# Mutating a nanobody against rubrerythrin

The starting design is a 117-residue nanobody that sits against a helical surface of its target, rubrerythrin from Caudoviricetes. All structures here are computed, so every effect on binding is a prediction rather than a measurement.

Target sequence: MEIFKTLLDQVDDEICGAKEYAELALSLKDDSPQLSSMYNDLSKQEYSHIQILHSHLLKVYESLGEQTDIVQNLFDWQNKKLIDGAAHVKTLIDMYK

Starting design: QVQLVESGGGLVQAGGSLRLSCAASGIILSDVLTAWYRQDPGKQRALVARILTSGKTYYDDSVKGRFTISRDNAKNTVHLQMNSLKPEDTAVYYCNAQDFPQIAEYWGQGTQVTVSS

Predicted structure:
Amino acid sequence: MEIFKTLLDQVDDEICGAKEYAELALSLKDDSPQLSSMYNDLSKQEYSHIQILHSHLLKVYESLGEQTDIVQNLFDWQNKKLIDGAAHVKTLIDMYK
Amino acid sequence: QVQLVESGGGLVQAGGSLRLSCAASGIILSDVLTAWYRQDPGKQRALVARILTSGKTYYDDSVKGRFTISRDNAKNTVHLQMNSLKPEDTAVYYCNAQDFPQIAEYWGQGTQVTVSS
């Protein structure tokens, strides 16, 4: 259970960090192209970290065995929020041309 | 096996409309990230529009107000309604699905959109 919370917090942290880097990359593109490029690279790296951590979060959750319907529904809701948070990051990265 | 099949492309005059469709099998589109990308000759594929699991949508600035992405969960399809088409919209359009938990990405074979002046 503790490792599950650790992974969940790490996924959230990576999403927040990756989003910040992707936003900075977009906002700095005209004024500071080298910094913009650096933040774009960082956001891509953080995005891959999100995917790795999230994959293991799911494996850990599955290893906990059967859950009540209430717990399963809460996890499903939380998981879709994580996926959509990651999707927002992906979209910001893809907007960088 | 996952398959994405695009349809609805073709030749249209400037100012016209097209509706692209992407039918999915082997994957449930409401559970994944789905998007339309375009590819110009000699360039990498570029995001046109994305729809999230929540239904929230994102658009490239060049198509905002003209294109609409939507998902039909009952038919497991995603659509791109393309209005007020311009010659610069000419490209191959690809349906994309990204199964985030499995770290897997799927592409259709693409459908050509050609806008004549």
């Amino acid at each position: 259970m503790e490792i599950f919370k650790t992974l969940l917090d790490q996924v959230d942290d990576e999403i927040c960090g990756a989003k910040e880097y992707a936003e900075l990359a977009l906002s700095l593109k005209d004024d500071s192209p080298q910094l913009s490029s650096m933040y774009n690279d960082l956001s891509k790296q953080e995005y891959s970290h999100i995917q790795i951590l999230h994959s293991h979060l799911l494996k850990v959750y599955e290893s906990l065995g059967e859950q009540t319907d209430i717990v399963q529904n809460l996890f499903d809701w939380q998981n879709k929020k994580l996926i959509d948070g990651a999707a927002h990051v992906k979209t910001l990265i893809d907007m960088y041309k | 096996q996952v398959q994405l099949v695009e349809s609805g492309g073709g030749l249209v005059q400037a100012g016209g409309s097209l509706r692209l469709s992407c039918a999915a099998s082997g994957i449930i589109l409401s559970d994944v990230l789905t998007a339309w990308y375009r590819q110009d000759p000699g360039k990498q594929r570029a995001l046109v529009a994305r729809i999230l699991t929540s239904g929230k949508t994102y658009y490239d600035d060049s198509v905002k107000g003209r294109f609409t992405i939507s998902r039909d969960n009952a038919k497991n399809t995603v659509h791109l309604q393309m209005n007020s088409l311009k010659p610069e919209d000419t490209a191959v359009y690809y349906c994309n699905a990204q199964d985030f938990p499995q770290i897997a990405e799927y592409w259709g074979q693409g459908t050509q959109v050609t806008v004549s002046s």

Numbering is sequential along each chain, not an antibody scheme, and residues are the binder's unless marked as the target's.

In CDR1, Asp31 pairs with target Lys80, and Leu33 rests on target Ile83 and Ala87. CDR2 gathers around target Asp84 and reaches target His88, Thr91 and Asp94, while CDR3 covers a patch including target Tyr47, His54 and Leu58. Framework residues Tyr37, Leu47 and Asp60 add further contacts.

## Arg50→Trp/Thr53→Glu

What happens when CDR2 takes Arg50→Trp/Thr53→Glu?

Result: The design ranks far lower than the parent sequence, the best design so far. In the parent, Arg50 forms a salt bridge with target Asp94 and a hydrogen bond with target Thr91, while Thr53 hydrogen-bonds to target Asp84. The mutant cannot be placed reliably. Losing a charge pair or bringing two acids together could each be responsible.

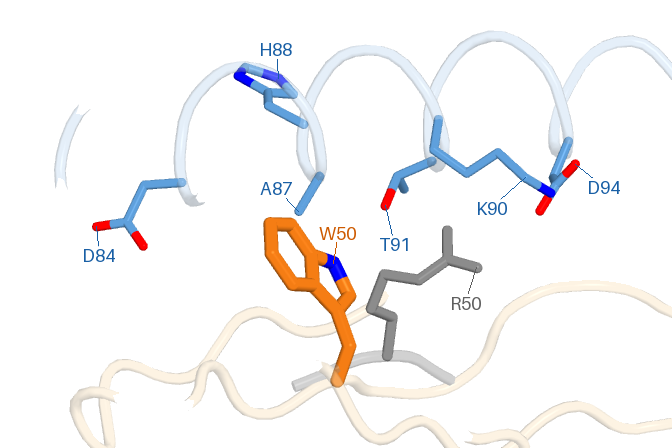
Arg50→Trp near target Lys90, Thr91 and Asp94, with the old side chain gray, the new one orange and target residues blue. Only one of the repeated predictions is pictured each time, with dashes for its possible hydrogen bonds; a bond that most other predictions lack is treated as absent in the text.

## Leu52→Lys

How does Leu52→Lys fare in CDR2?

Result: It is predicted to be strongly deleterious. Leu52 lies against target Asp84, and although lysine could in principle pair with that acid, no dependable binding mode emerges.

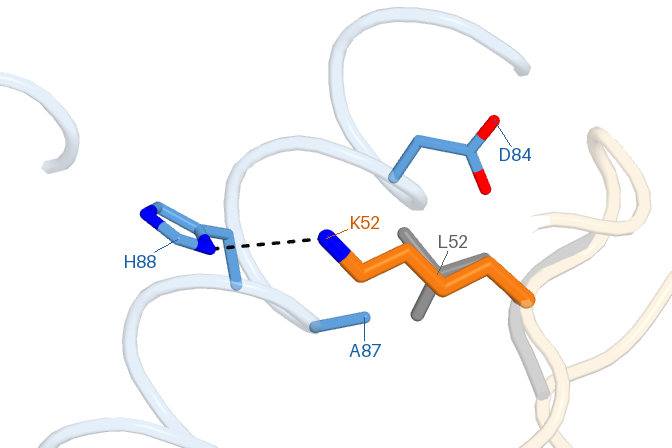
Leu52→Lys beside target Asp84, Ala87 and His88.

## Leu52→Pro/Tyr58→Thr

What does Leu52→Pro/Tyr58→Thr do to the same loop?

Result: The pair ranks far lower, and its placement is uncertain. The original side chains cover target Asp84, His88 and Thr91. Proline may distort the loop, and threonine has less reach than tyrosine, but this design cannot separate the two.

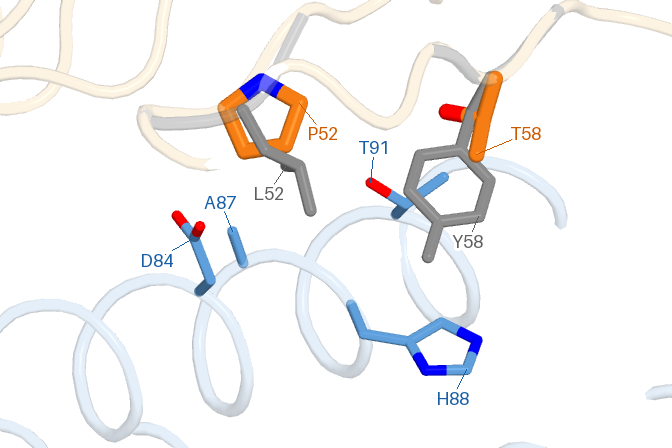
Leu52→Pro/Tyr58→Thr laid onto the parent's pose, with target Asp84, Ala87, His88 and Thr91.

## Tyr58→Thr

What about Tyr58→Thr alone?

Result: It also ranks far lower, again without a trustworthy pose. The tyrosine ring lies across target His88 and Thr91, a surface that short, branched threonine probably cannot cover.

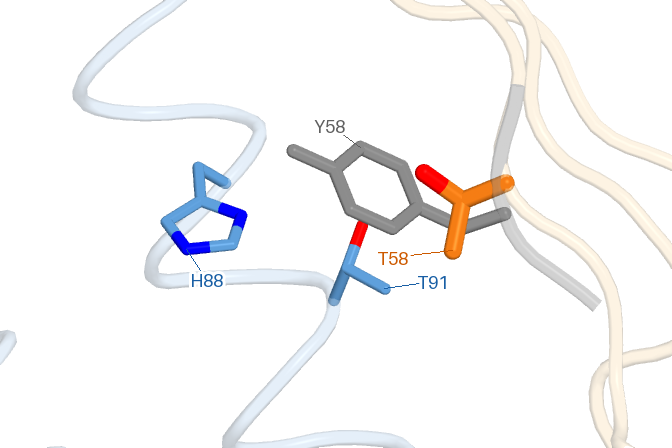
Tyr58→Thr with target His88 and Thr91.

## Gln98→Glu

How does CDR3 respond to Gln98→Glu?

Result: The mutation is predicted to be beneficial and joins the parent sequence. Glutamate keeps glutamine's hydrogen bond to target Tyr47, adds one to target Gln51 and settles against target Lys90 in a salt bridge. Glu105 also pairs with that lysine, and Arg50 packs against it. Negative charge probably helps by offsetting these neighboring positive groups.

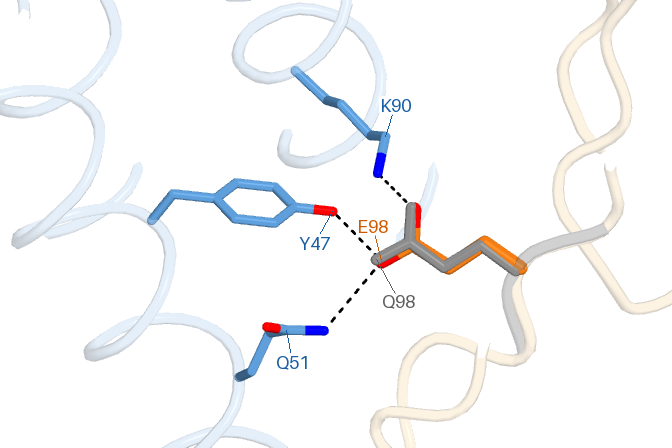
Gln98→Glu among target Tyr47, Gln51 and Lys90.

## Leu52→Lys with Glu98 present

Where does Leu52→Lys rank on this new parent?

Result: It ranks lower. Lysine touches target Asp84 and Ala87, as leucine now does, but forms no salt bridge, and Tyr58 loses contact with target His88. The charge may be shielded from water without gaining a partner.

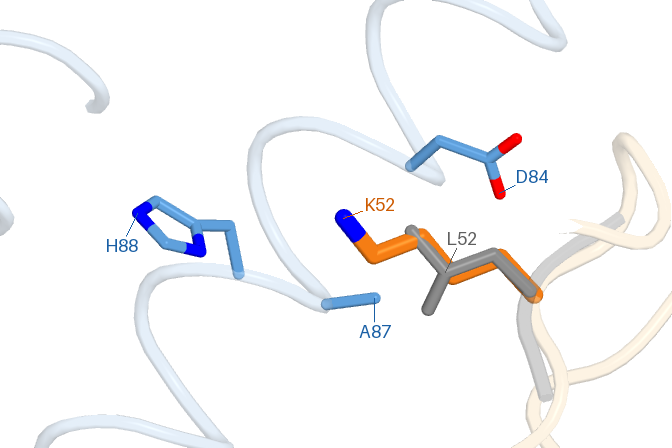
Leu52→Lys near target Asp84, Ala87 and His88.

## Leu52→Ile/Ser54→Asn

What follows from Leu52→Ile/Ser54→Asn in CDR2?

Result: The pair is predicted to be neutral and is not kept. Isoleucine preserves leucine's packing against target Asp84 and Ala87. Asn54 keeps the backbone hydrogen bond to target Asp84, with packing in place of serine's side-chain bond.

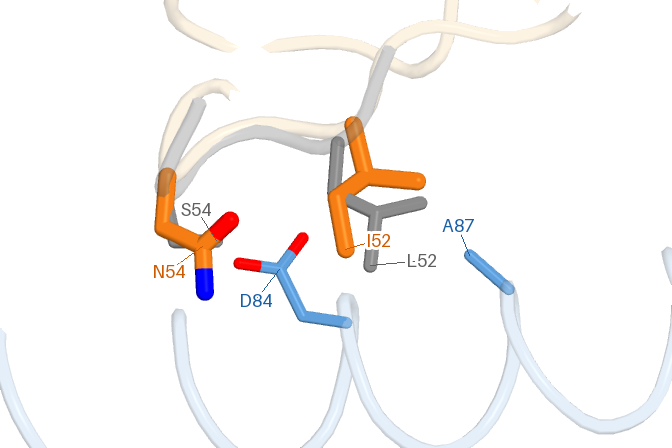
Leu52→Ile/Ser54→Asn beside target Asp84 and Ala87.

## Leu33→Gly/Tyr58→Asp

How does Leu33→Gly/Tyr58→Asp, spanning CDR1 and CDR2, compare?

Result: This design ranks lower. Glycine gives up leucine's contacts with target Ile83 and Ala87, and Phe100 also leaves that isoleucine. Asp58 still touches target Thr91 and hydrogen-bonds to target His88, where tyrosine packs. Tyr37, Leu47 and Arg50 gain contacts, but the lost nonpolar surface may outweigh them.

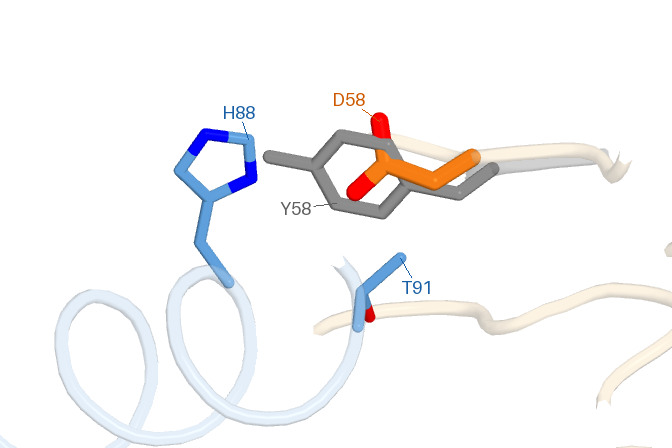
Tyr58→Asp with target His88 and Thr91.

## Asp31→Asn/Arg50→His

What is the effect of replacing two charged residues through Asp31→Asn/Arg50→His?

Result: The prediction is strongly deleterious, with no reliable pose. Asp31 only grazes target Lys80 in this parent, whereas Arg50 bonds to target Thr91 and Asp94. Shorter, mostly uncharged histidine is therefore the likelier cause, though neither mutation is tested alone.

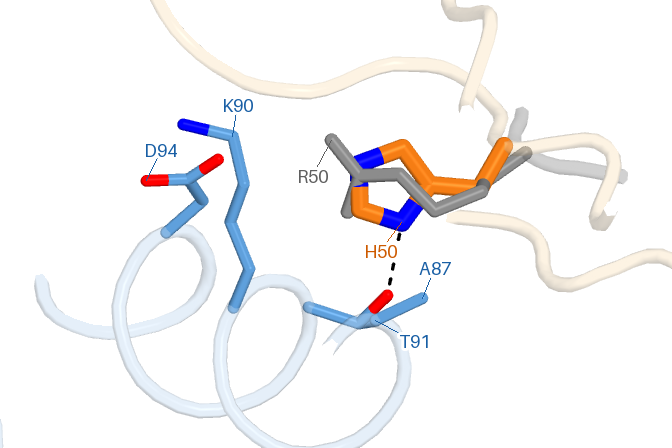
Arg50→His near target Lys90, Thr91 and Asp94.

## Phe100→His

What does exchanging rings in CDR3, Phe100→His, change?

Result: The design ranks about level with the parent, so Phe100 stays. Histidine retains packing with target Gln51, Ile83 and Ala86 but loses target Tyr47 and Ile50. A hydrogen bond replaces the packing against target His54 and may compensate.

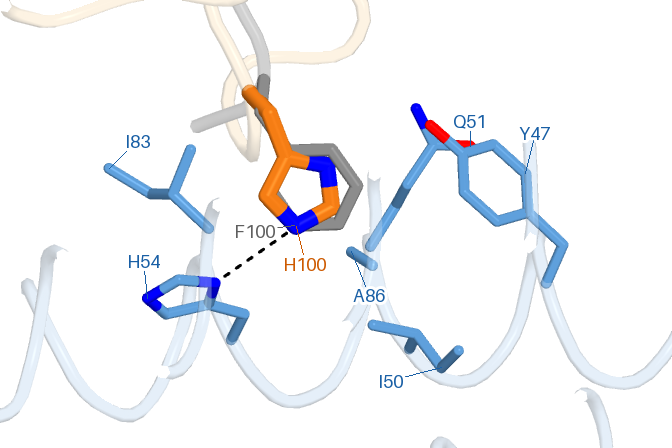
Phe100→His among target Tyr47, Ile50, Gln51, His54, Ile83 and Ala86.

## Leu52→His/Thr53→Ile

How does CDR2 take Leu52→His/Thr53→Ile?

Result: Together they are predicted to be deleterious. Histidine keeps leucine's contacts and adds target His88. Ile53 meets target Lys80 and Ile83, while Leu33 loses the latter. Only the backbone at position 53 still bonds to target Asp84, so the missing threonine hydroxyl is one plausible cost.

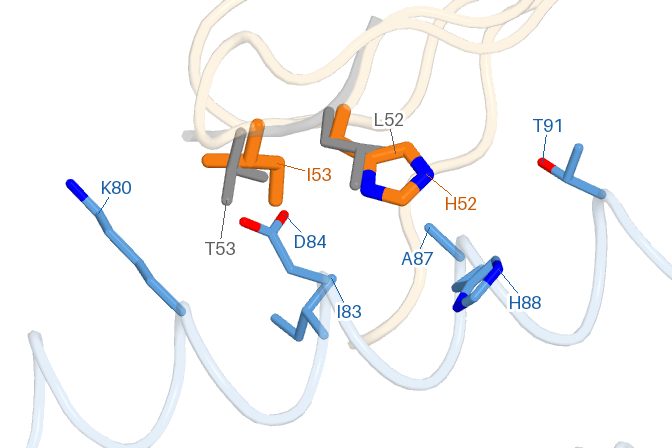
Leu52→His/Thr53→Ile with target Lys80, Ile83, Asp84, Ala87 and His88.

## Ser54→Asn/Pro101→Asp

What comes of Ser54→Asn/Pro101→Asp, in CDR2 and CDR3?

Result: The design ranks far higher and becomes the parent sequence. Asn54 keeps both of serine's hydrogen bonds to target Asp84 and adds packing. Asp101 stays against target Leu58, trading proline's contacts with target His54 and Ile83 for a hydrogen bond to target Asn79. Ile103 loses target Gln51. The new polar bond is a plausible contributor, but the gain belongs to the pair.

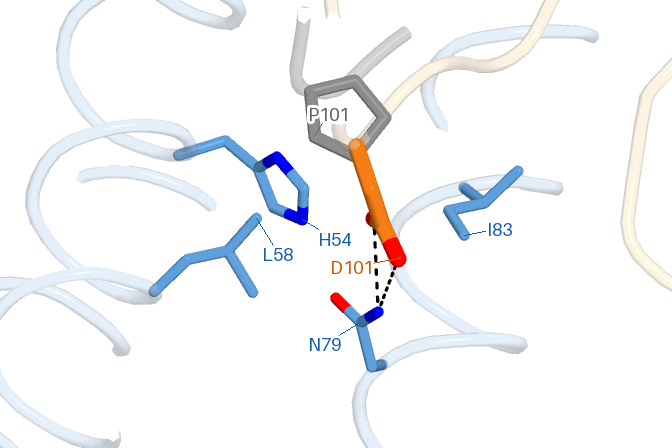
Pro101→Asp near target His54, Leu58, Asn79 and Ile83.

## Tyr58→His

Where does Tyr58→His leave the design?

Result: It ranks lower. The smaller, more polar ring reaches target Thr91 but no longer target His88. Leu52 also loses packing with target Ala87, and Asn54 with target Asp84, suggesting a looser fit across CDR2.

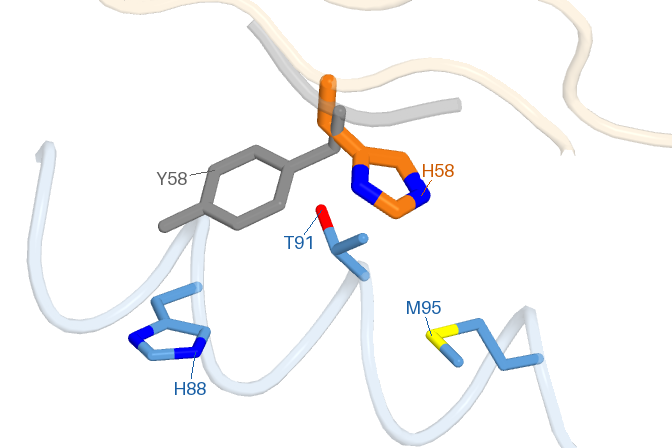
Tyr58→His beside target His88, Thr91 and Met95.

## Phe100→Thr

How does Phe100→Thr compare with the parent?

Result: A strongly deleterious effect is predicted. Phenylalanine spans target Ile50, Gln51, His54, Ile83 and Ala86. Threonine packs only against the target's Ile83, with a backbone hydrogen bond to its His54, and probably leaves this pocket underfilled.

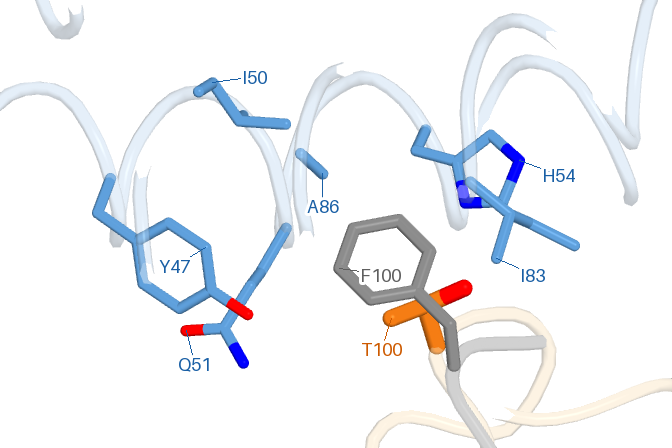
Phe100→Thr among target Ile50, Gln51, His54, Ile83 and Ala86.

## Leu33→Asn

What does a polar side chain in CDR1, Leu33→Asn, do?

Result: It ranks higher and is carried forward. Asparagine still touches target Ala87 and replaces leucine's packing against target Ile83 with a hydrogen bond to that residue's backbone. This bond seems to outweigh the packing lost between Leu52 and target Ala87 and between Asn54 and target Asp84.

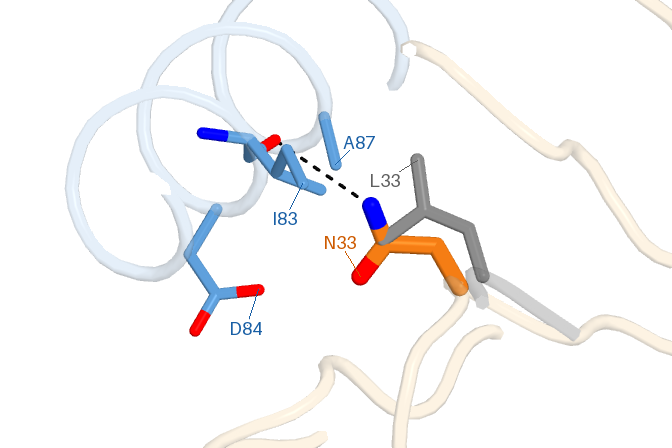
Leu33→Asn with target Ile83, Asp84 and Ala87.

## Tyr58→Met

What happens in CDR2 with Tyr58→Met?

Result: The change is predicted to be neutral, and Tyr58 remains. Methionine covers target His88 and Thr91 as tyrosine does, suggesting that reach and nonpolar bulk matter more than aromaticity. Asn33 shifts its hydrogen bond from the backbone of target Ile83 to target Asp84.

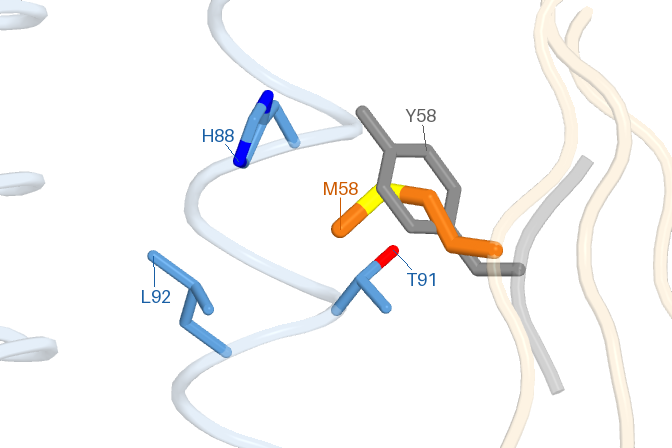
Tyr58→Met near target His88, Thr91 and Leu92.

## Asp101→Gly

How does Asp101→Gly fare in CDR3?

Result: It ranks lower, so Asp101 stays. Glycine loses the hydrogen bond to target Asn79 and merely brushes target His54, Ser55 and Leu58. Ile103 gains target Ser55, and Asn33 again switches to target Asp84. The lost bond and a more flexible loop may both contribute.

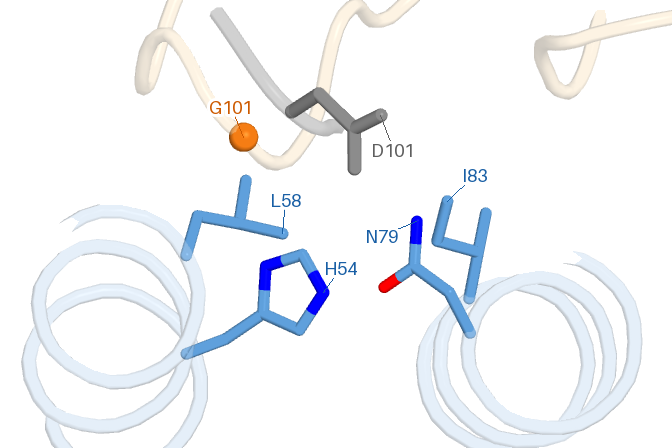
Asp101→Gly beside target His54, Leu58, Asn79 and Ile83.

## What does this target want from a binder?

The best design carries Leu33→Asn/Ser54→Asn/Gln98→Glu/Pro101→Asp. It ranks far higher than the start, and its interface is predicted with confidence.

Final design: QVQLVESGGGLVQAGGSLRLSCAASGIILSDVNTAWYRQDPGKQRALVARILTNGKTYYDDSVKGRFTISRDNAKNTVHLQMNSLKPEDTAVYYCNAEDFDQIAEYWGQGTQVTVSS

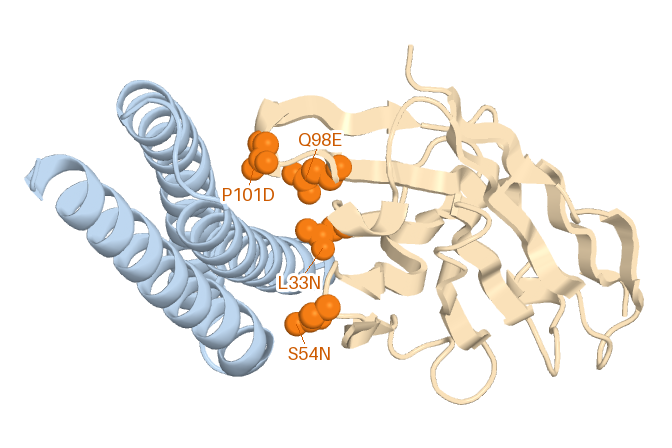
The final complex, with the target pale blue, the binder pale orange and side chains that differ from the start as orange spheres.

The predictions favor bulky side chains at two sites. Position 100 needs a ring, phenylalanine or histidine, between target His54 and Ile83. Position 58 suits tyrosine or methionine across target His88 and Thr91.

Around them, the models favor matched polar partners: Glu98 for target Lys90, Arg50 for target Asp94, hydrogen-bond donors at 53 and 54 for target Asp84, Asn33 for the backbone of target Ile83, and Asp101 for target Asn79. Position 52 appears best left aliphatic.

They argue against lysine at 52, threonine or histidine at 58, threonine at 100 and glycine at 101. Replacing Arg50 or Thr53 also looks risky, although that evidence comes only from paired mutations.